Biochemist: The target is a cyclic nucleotide-binding domain-containing protein from Hyphomicrobiales: MTIEKCINEYDASEMIFEEGSTGRELFVVLDGKVDIVKNSGADRTVIVTLGKGEFFGEMAVIDGSARSASAVAAIAGTRVMRINHARFVYLVSQQPAFALMIMDALSKRLRASNAVNFRTAAP

The starting antibody Fv, with heavy (HC) and light (LC) chains each numbered sequentially, is: VH: EVQLVQSGAEVKKPGASVKVSCKASGYSITYSSIHWVRQAPGQGLEWIGYILAVINAITYRRKFQGRVTMTADTSTSTVYMELSSLRSEDTAVYYCARAIYNSKTGEMFVYWGQGTLVTVSS VL: DVQVTQSPSSLSASVGDRVTITCRSSQSVDDDDDDDEISWYLHKPGKAPQLLIYEESKRASGVPDRFSGSGSGTDFTLTISSLQPEDFATYYCQQDNLKSSTFGQGTKVEIK

Predicted starting complex, target first:
């Protein structure tokens, strides 16, 4: 299988992976948009929308946990690259810049989460 | 239609470096892999490596590791392959190629540049 | 590293002949590695290579049905059922995975 077979194109609203599923793959948005969604009863809540160059699914590939949310293509023509666990380990070992890109993305997400939780503190 | 246009022929001395360009027209290279393949006179095709620019994923064939560098300039939709410490056996036609897989239909397409002759002679 | 050996290195044939080219890999495509595949290319001097077969047996778009690929494990075959004048070229098999790609040494098909 060539590297190109790791790139999938999706229609709008097409599922990439489902919350609770088991998978050890990281994904990169190459073009288009991906919604990260949580199910709340019958409703879906979009937590974040990811665009070109953004990663998702990294927690499962790093720590082996089940998928914590669903990933759904937000627009038609969304292109996503799949990186399996073996390839992820290879990239981290041979290309530290790849690992730094993931760490930077996680750091930005943590800062964004902290900003949302911040309240004016009483002295 | 995808076109890949490569830079012109080059003549180099042993020990020098060469940088071959591959410009995609009509499509962005950021979202696709670009492979490099060469053919020395009287020899077969030899894969050198690939680059997927959007995530900086780069893989080189082991025998070129340490001598080859692939880079991308997304603003001009151009990929570069630089080969250093040139030897006479590096004389070859160098091709860039873009492979596209349609995950819906299962179809594979490969588009090639016109080739760049690199001659290494003293 | 994966090594890929084609047989024969060259052959002479006439228009209308059935031509068979074999490809042997040092690494099985059917091992637990889910990323290996075999492709076949046609190459003429002064032109870029042309994809003929991918995923061992699938014809690329626009490739005539006289071309077929088969095989599994380490042994693969390209067959041209009735050779045409435009088919005189050098043929390459390629084993590809996420870490590397290896072409066979090529098979030159010449007019008899």
């Amino acid at each position: 299988m060539t590297i190109e077979k790791c790139i999938n194109e999706y229609d709008a609203s097409e599922m990439i992976f489902e919350e609770g599923s088991t998978g050890r793959e990281l994904f990169v948005v190459l073009d288009g948009k991906v919604d990260i969604v949580k199910n709340s009863g019958a409703d879906r809540t979009v937590i974040v929308t990811l665009g070109k160059g953004e990663f998702f699914g990294e927690m499962a590939v790093i720590d082996g946990s089940a998928r914590s949310a669903s990933a759904v293509a937000a627009i038609a023509g969304t292109r996503v690259m799949r990186i399996n666990h073996a390839r992820f380990v290879y990239l981290v070992s041979q290309q530290p810049a790849f690992a730094l890109m993931i760490m930077d993305a996680l750091s930005k997400r943590l800062r964004a989460s902290n900003a949302v939780n911040f309240r004016t503190a009483a002295p | 239609e995808v076109q890949l246009v490569q830079s012109g022929a080059e003549v180099k001395k042993p020990g020098a470096s060469v940088k071959v360009s591959c410009k995609a027209s009509g499509y962005s290279i950021t979202y696709s892999s670009i492979h490099w393949v060469r053919q020395a006179p009287g020899q077969g095709l030899e894969w050198i490596g690939y680059i997927l620019a959007v995530i900086n994923a780069i893989t080189y064939r082991r025998k070129f590791q340490g001598r080859v560098t692939m880079t991308a300039d997304t603003s001009t939709s151009t990929v570069y392959m630089e080969l250093s410490s040139l030897r006479s056996e590096d004389t070859a036609v160098y091709y860039c190629a873009r492979a596209i897989y349609n995950s819906k239909t299962g179809e594979m397409f490969v588009y090639w540049g016109q080739g760049t002759l690199v001659t290494v002679s003293s | 590293d994966v090594q890929v050996t084609q047989s024969p290195s060259s052959l002479s044939a006439s228009v209308g002949d059935r031509v068979t080219i074999t490809c042997r890999s040092s690494q099985s495509v059917d091992d637990d590695d889910d990323d290996d595949e075999i492709s076949w290319y046609l190459h003429k001097p002064g032109k870029a290579p042309q994809l003929l077969i991918y995923e061992e047996s699938k014809r690329a778009s626009g490739v005539p049905d006289r071309f077929s690929g088969s095989g599994s494990g380490t042994d693969f075959t390209l067959t041209i059922s009735s050779l045409q004048p435009e088919d005189f070229a050098t043929y390459y098999c390629q084993q590809d995975n996420l870490k590397s790609s290896t072409f066979g040494q090529g098979t030159k098909v010449e007019i008899k």

Every structure and binding effect we discuss is a computational prediction, not a measurement.

With LC Asn97→Lys, would the binder hold the target more firmly?

Structural biologist: No, the prediction is about as firmly as before. Neither side chain makes steady contact with the target from this CDR-L3 position. The starting design remains the running best.

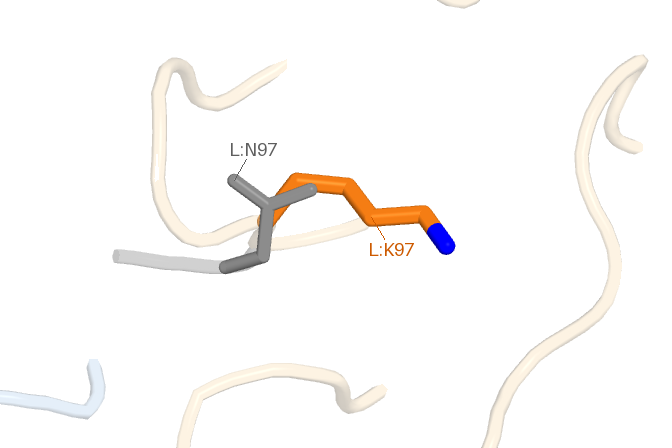
LC Asn97→Lys, with the old binder overlaid on the new pose, old side chain gray and new orange; target residues, blue elsewhere, are too distant to draw. Here and below, any dashes link polar atoms that lie close in one sampled model; a bond that most other predictions lack is treated as absent in the text.

Biochemist: Does binding get worse or better with HC Tyr101→Asp?

Structural biologist: Worse, the model suggests. The CDR-H3 tyrosine rests against target Glu4 and Lys5, while aspartate reaches only Glu4, probably an awkward neighbor for another acid. Nearby HC Ser103 also loses its contacts.

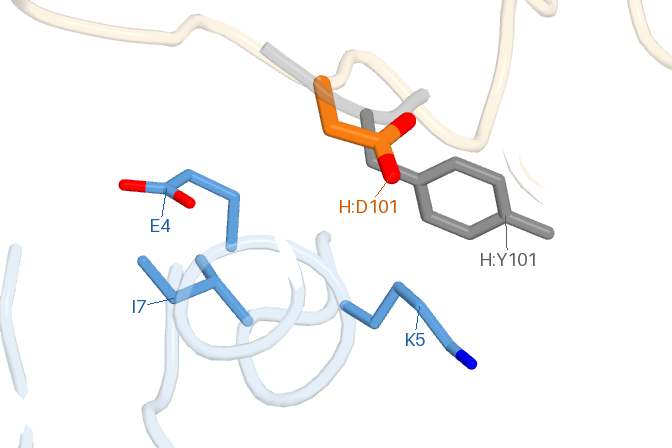
HC Tyr101→Asp beside target Glu4, Lys5 and Ile7.

Biochemist: How does LC Asp96→Gly look for binding?

Structural biologist: Unremarkable, with predicted binding about unchanged. Glycine gives up most of the aspartate's contact with target Thr2, while LC Glu37 gains packing against target Lys5, perhaps compensating.

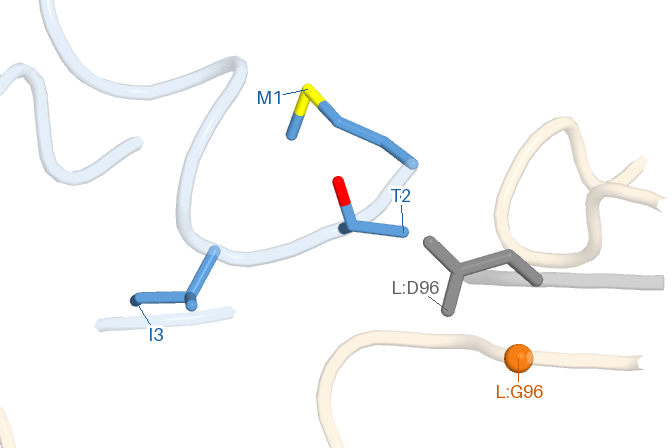
LC Asp96→Gly near target Met1, Thr2 and Ile3.

Biochemist: Would LC Asp36→Glu give a firmer hold?

Structural biologist: No, the computed hold is much the same. Glutamate lengthens the side chain and keeps the charge, but neither acid steadily engages the target.

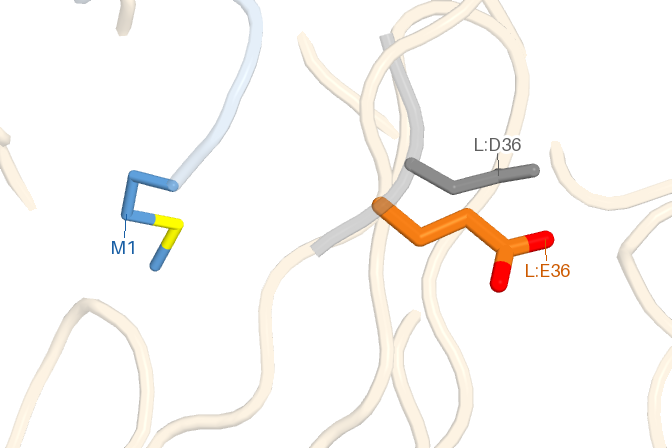
LC Asp36→Glu with target Met1.

Biochemist: Is binding worse or better with the HC Tyr50→Met + HC Ser103→Leu variant?

Structural biologist: Far worse, by prediction. The tyrosine packs against target Ile3 and hydrogen-bonds to Arg87; the serine touches target Asn8 and bonds to the Glu9 backbone. Losing both hydroxyls may matter, but the variant cannot be placed reliably, so its contacts are unknown.

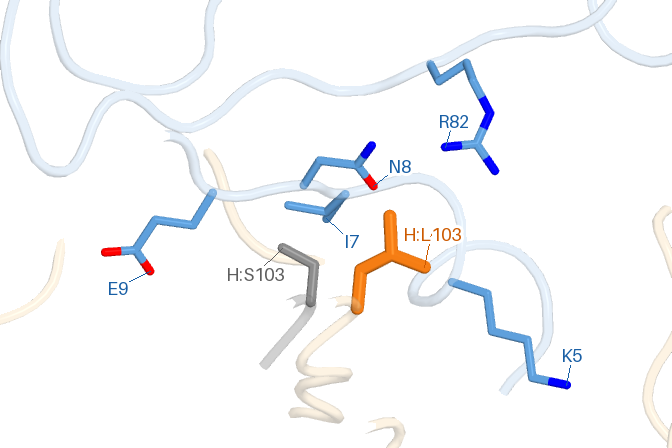
HC Ser103→Leu among target Lys5, Ile7, Asn8, Glu9 and Arg82.

Biochemist: How does HC Tyr101→Arg + HC Lys104→Ser look?

Structural biologist: Poor; modelled binding deteriorates. Arginine only grazes target Glu4 and Lys5, where the ring packs, and serine forfeits the lysine's salt bridges to target Asp11 and Glu14. Either loss could be responsible.

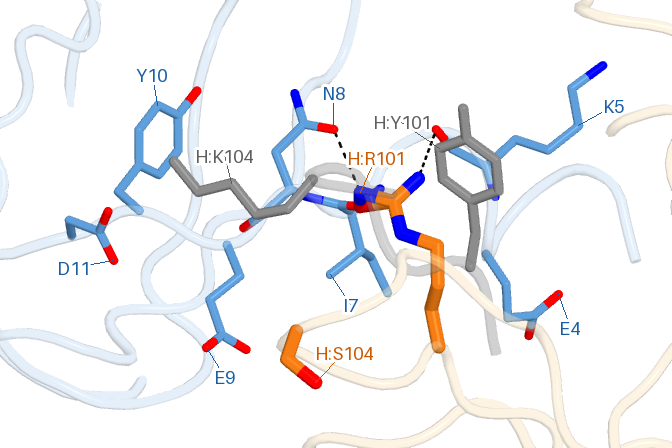
HC Tyr101→Arg + HC Lys104→Ser along target Glu4, Lys5, Glu9 and Asp11.

Biochemist: Would the binder grip more tightly with LC Glu37→Met?

Structural biologist: No, the expected grip is similar. A salt bridge to target Lys5 gives way to packing against target Met1, apparently an even trade. The starting design is still the running best.

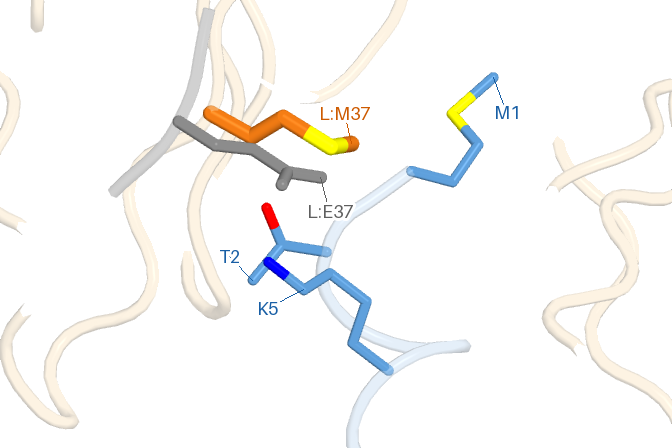
LC Glu37→Met near target Met1, Thr2 and Lys5.

Biochemist: Can you tell me whether LC Leu98→Phe makes binding worse or better?

Structural biologist: Better, according to the prediction. Leucine touches target Ile3 and Cys6; phenylalanine keeps Ile3 and reaches the helical residues Arg87, Tyr90 and Leu91. The larger ring seems to span this mostly hydrophobic patch more fully. This variant becomes the running best.

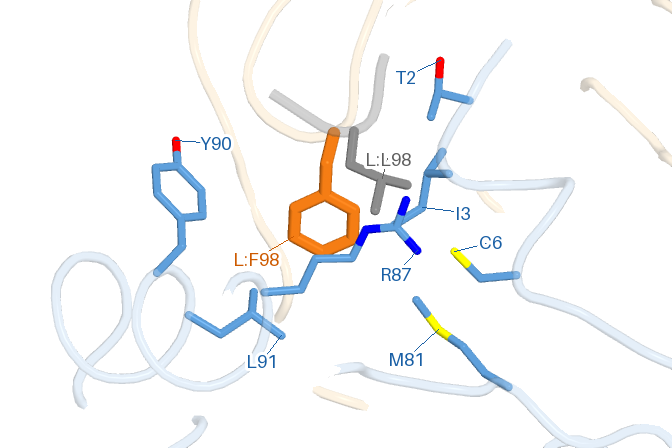
LC Leu98→Phe among target Ile3, Cys6, Arg87, Tyr90 and Leu91.

Biochemist: On that background, how does HC Ser103→Leu look alone?

Structural biologist: Poor; predicted binding weakens, so serine stays. Leucine still touches target Asn8 but has no hydroxyl to offer the Glu9 backbone. That strand appears to reward a hydrogen bond more than extra bulk.

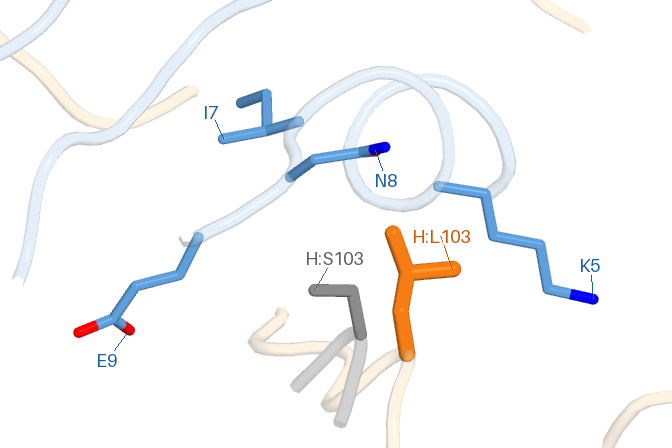
HC Ser103→Leu beside target Lys5, Ile7, Asn8 and Glu9.

Biochemist: Would HC Ile55→Trp + LC Phe98→Val hold on more firmly?

Structural biologist: No, far less firmly in the model, and neither is kept. Tryptophan retains the isoleucine's contacts with target Val28, Met81, Phe98 and Met101, adding Ile83 and Leu91. Valine, however, loses target Ile3 and Leu91, and HC Ile58 loses its backbone hydrogen bond to target Gln95. Valine may be too small, tryptophan may displace its loop, or both.

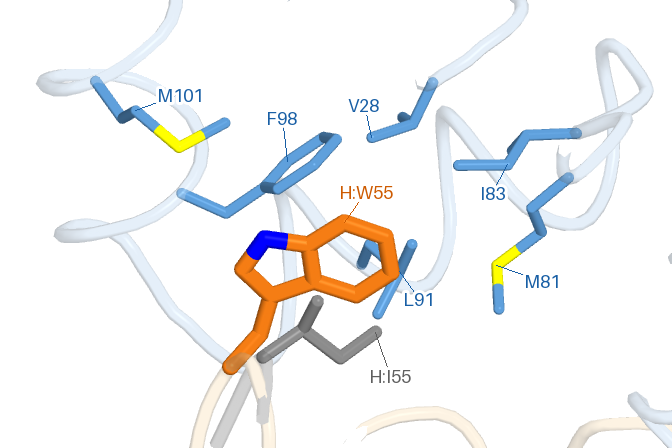
HC Ile55→Trp, with the old binder overlaid on the new pose, among target Val28, Met81, Ile83, Leu91, Phe98 and Met101.

Biochemist: Does HC Ser33→Thr leave binding worse or better?

Structural biologist: Better, as computed. The CDR-H1 serine hydrogen-bonds to target Glu4, whereas threonine nestles against both Ile3 and Glu4. Its extra methyl group plausibly improves the fit to that helix. It joins the running best.

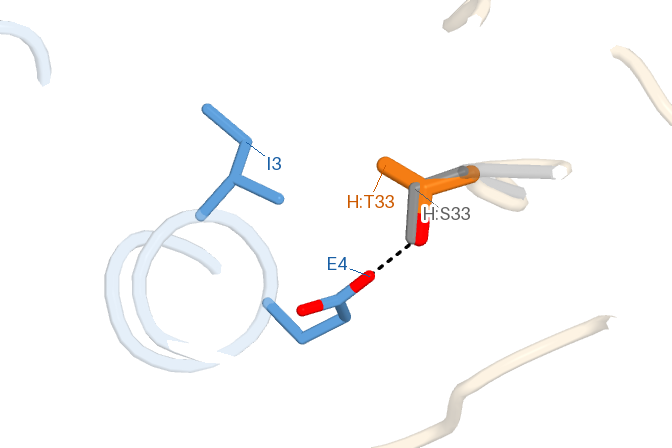
HC Ser33→Thr beside target Ile3 and Glu4.

Biochemist: How does HC Tyr31→Ser + LC Glu55→Asp look?

Structural biologist: Promising: predicted binding improves. The tyrosine leans on target Asp31, while serine hydrogen-bonds to target Lys52 and, through its own backbone, Arg79. The shorter LC acid stops packing against target Lys5 but preserves the salt bridge. Serine may let its loop sit closer, though the two effects cannot be separated. Both carry forward.

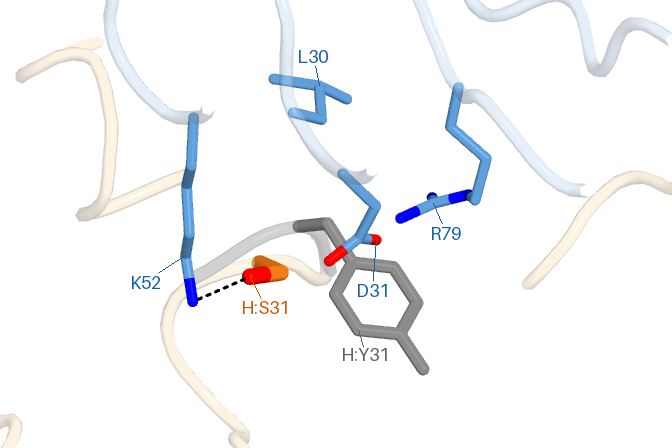
HC Tyr31→Ser among target Leu30, Asp31, Lys52 and Arg79.

Biochemist: With LC Asp96→Ser, would the hold be firmer?

Structural biologist: Yes, it is predicted to be, making this the running best. Aspartate touches target Met1 and hydrogen-bonds with Thr2, which serine merely brushes, so local contacts do not explain the gain. Elsewhere, LC Asp34 gains a salt bridge to target Arg87 and HC Leu52 meets target Ile3, suggesting the interface resettles. Removing the charge may not suffice, since glycine makes little difference on the starting background.

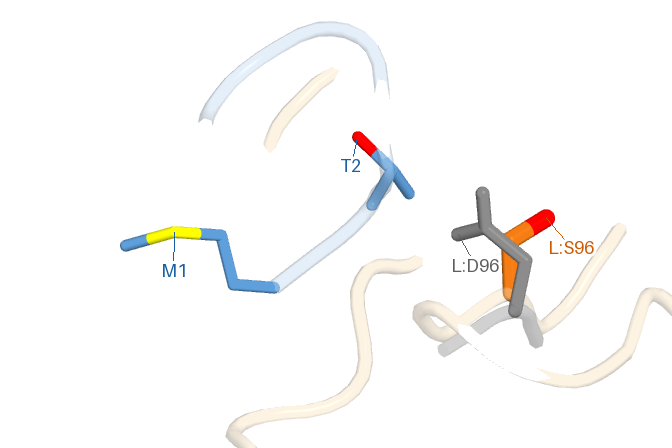
LC Asp96→Ser near target Met1 and Thr2.

Biochemist: Is binding worse or better with LC Phe98→Gln?

Structural biologist: Far worse, the model indicates. In the running best, the ring contacts target Ile3, Cys6, Met81, Arg87, Tyr90 and Leu91. Glutamine reaches only Thr2 and Arg87, and its hydrogen bond to Arg87 apparently cannot replace that hydrophobic burial. Phenylalanine stays.

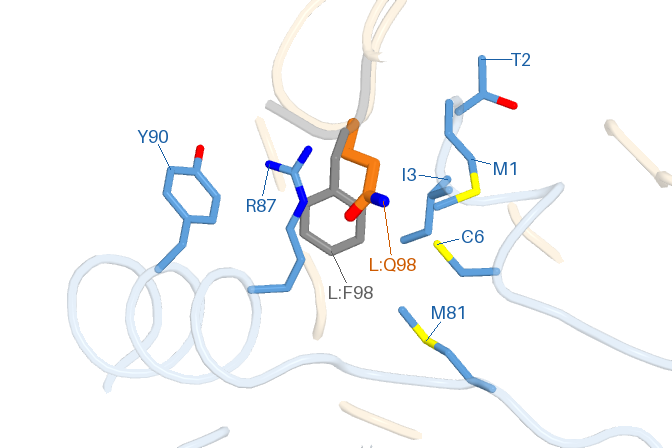
LC Phe98→Gln among target Thr2, Ile3, Cys6, Met81, Arg87 and Tyr90.

Biochemist: How does LC Asn97→His look?

Structural biologist: Unremarkable, with expected binding about the same. Both side chains only skim target Met1 and Thr2, and the substitution is not kept.

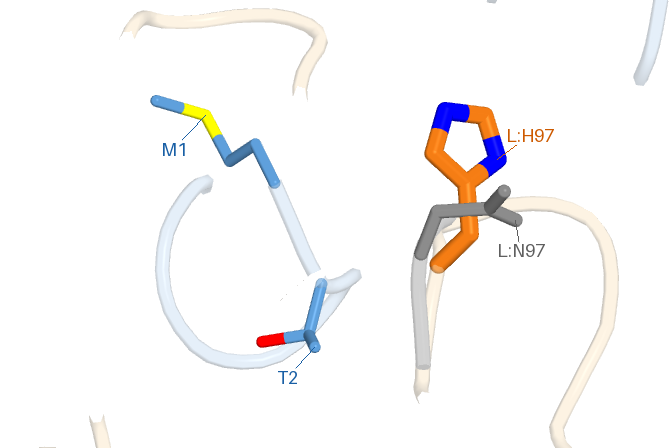
LC Asn97→His near target Met1 and Thr2.

Biochemist: Which variant is best overall?

Structural biologist: The one carrying HC Tyr31→Ser + HC Ser33→Thr + LC Glu55→Asp + LC Asp96→Ser + LC Leu98→Phe. It is predicted to bind far better than the start, with a confidently modelled interface: VH: EVQLVQSGAEVKKPGASVKVSCKASGYSITSSTIHWVRQAPGQGLEWIGYILAVINAITYRRKFQGRVTMTADTSTSTVYMELSSLRSEDTAVYYCARAIYNSKTGEMFVYWGQGTLVTVSS VL: DVQVTQSPSSLSASVGDRVTITCRSSQSVDDDDDDDEISWYLHKPGKAPQLLIYDESKRASGVPDRFSGSGSGTDFTLTISSLQPEDFATYYCQQSNFKSSTFGQGTKVEIK

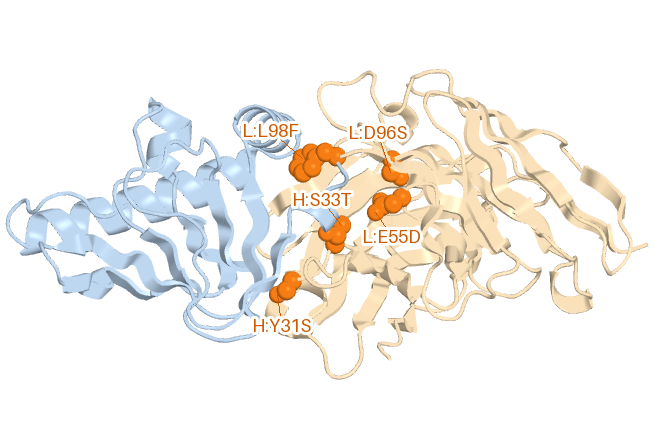
The whole final complex, target pale blue and binder pale orange, with side chains that differ from the start as orange spheres.

Biochemist: What does this target want from a binder?

Structural biologist: The predictions favor phenylalanine at LC 98, bridging target Ile3 and the helix bearing Tyr90 and Leu91, and threonine at HC 33 against target Ile3 and Glu4. In CDR-H3 they favor keeping the HC Tyr101 ring over target Glu4 and Lys5, the HC Ser103 hydroxyl at the target's Glu9 backbone, and probably the HC Lys104 charge beside target Asp11 and Glu14. Serine suits LC 96, and serine at HC 31 works together with aspartate at LC 55. LC 36, 37 and 97 tolerate the substitutions tried.

They argue against glutamine at LC 98, aspartate at HC 101 and leucine at HC 103. Methionine at HC 50, tryptophan at HC 55, arginine at HC 101, serine at HC 104 and valine at LC 98 are also suspect, though each appears only alongside another substitution.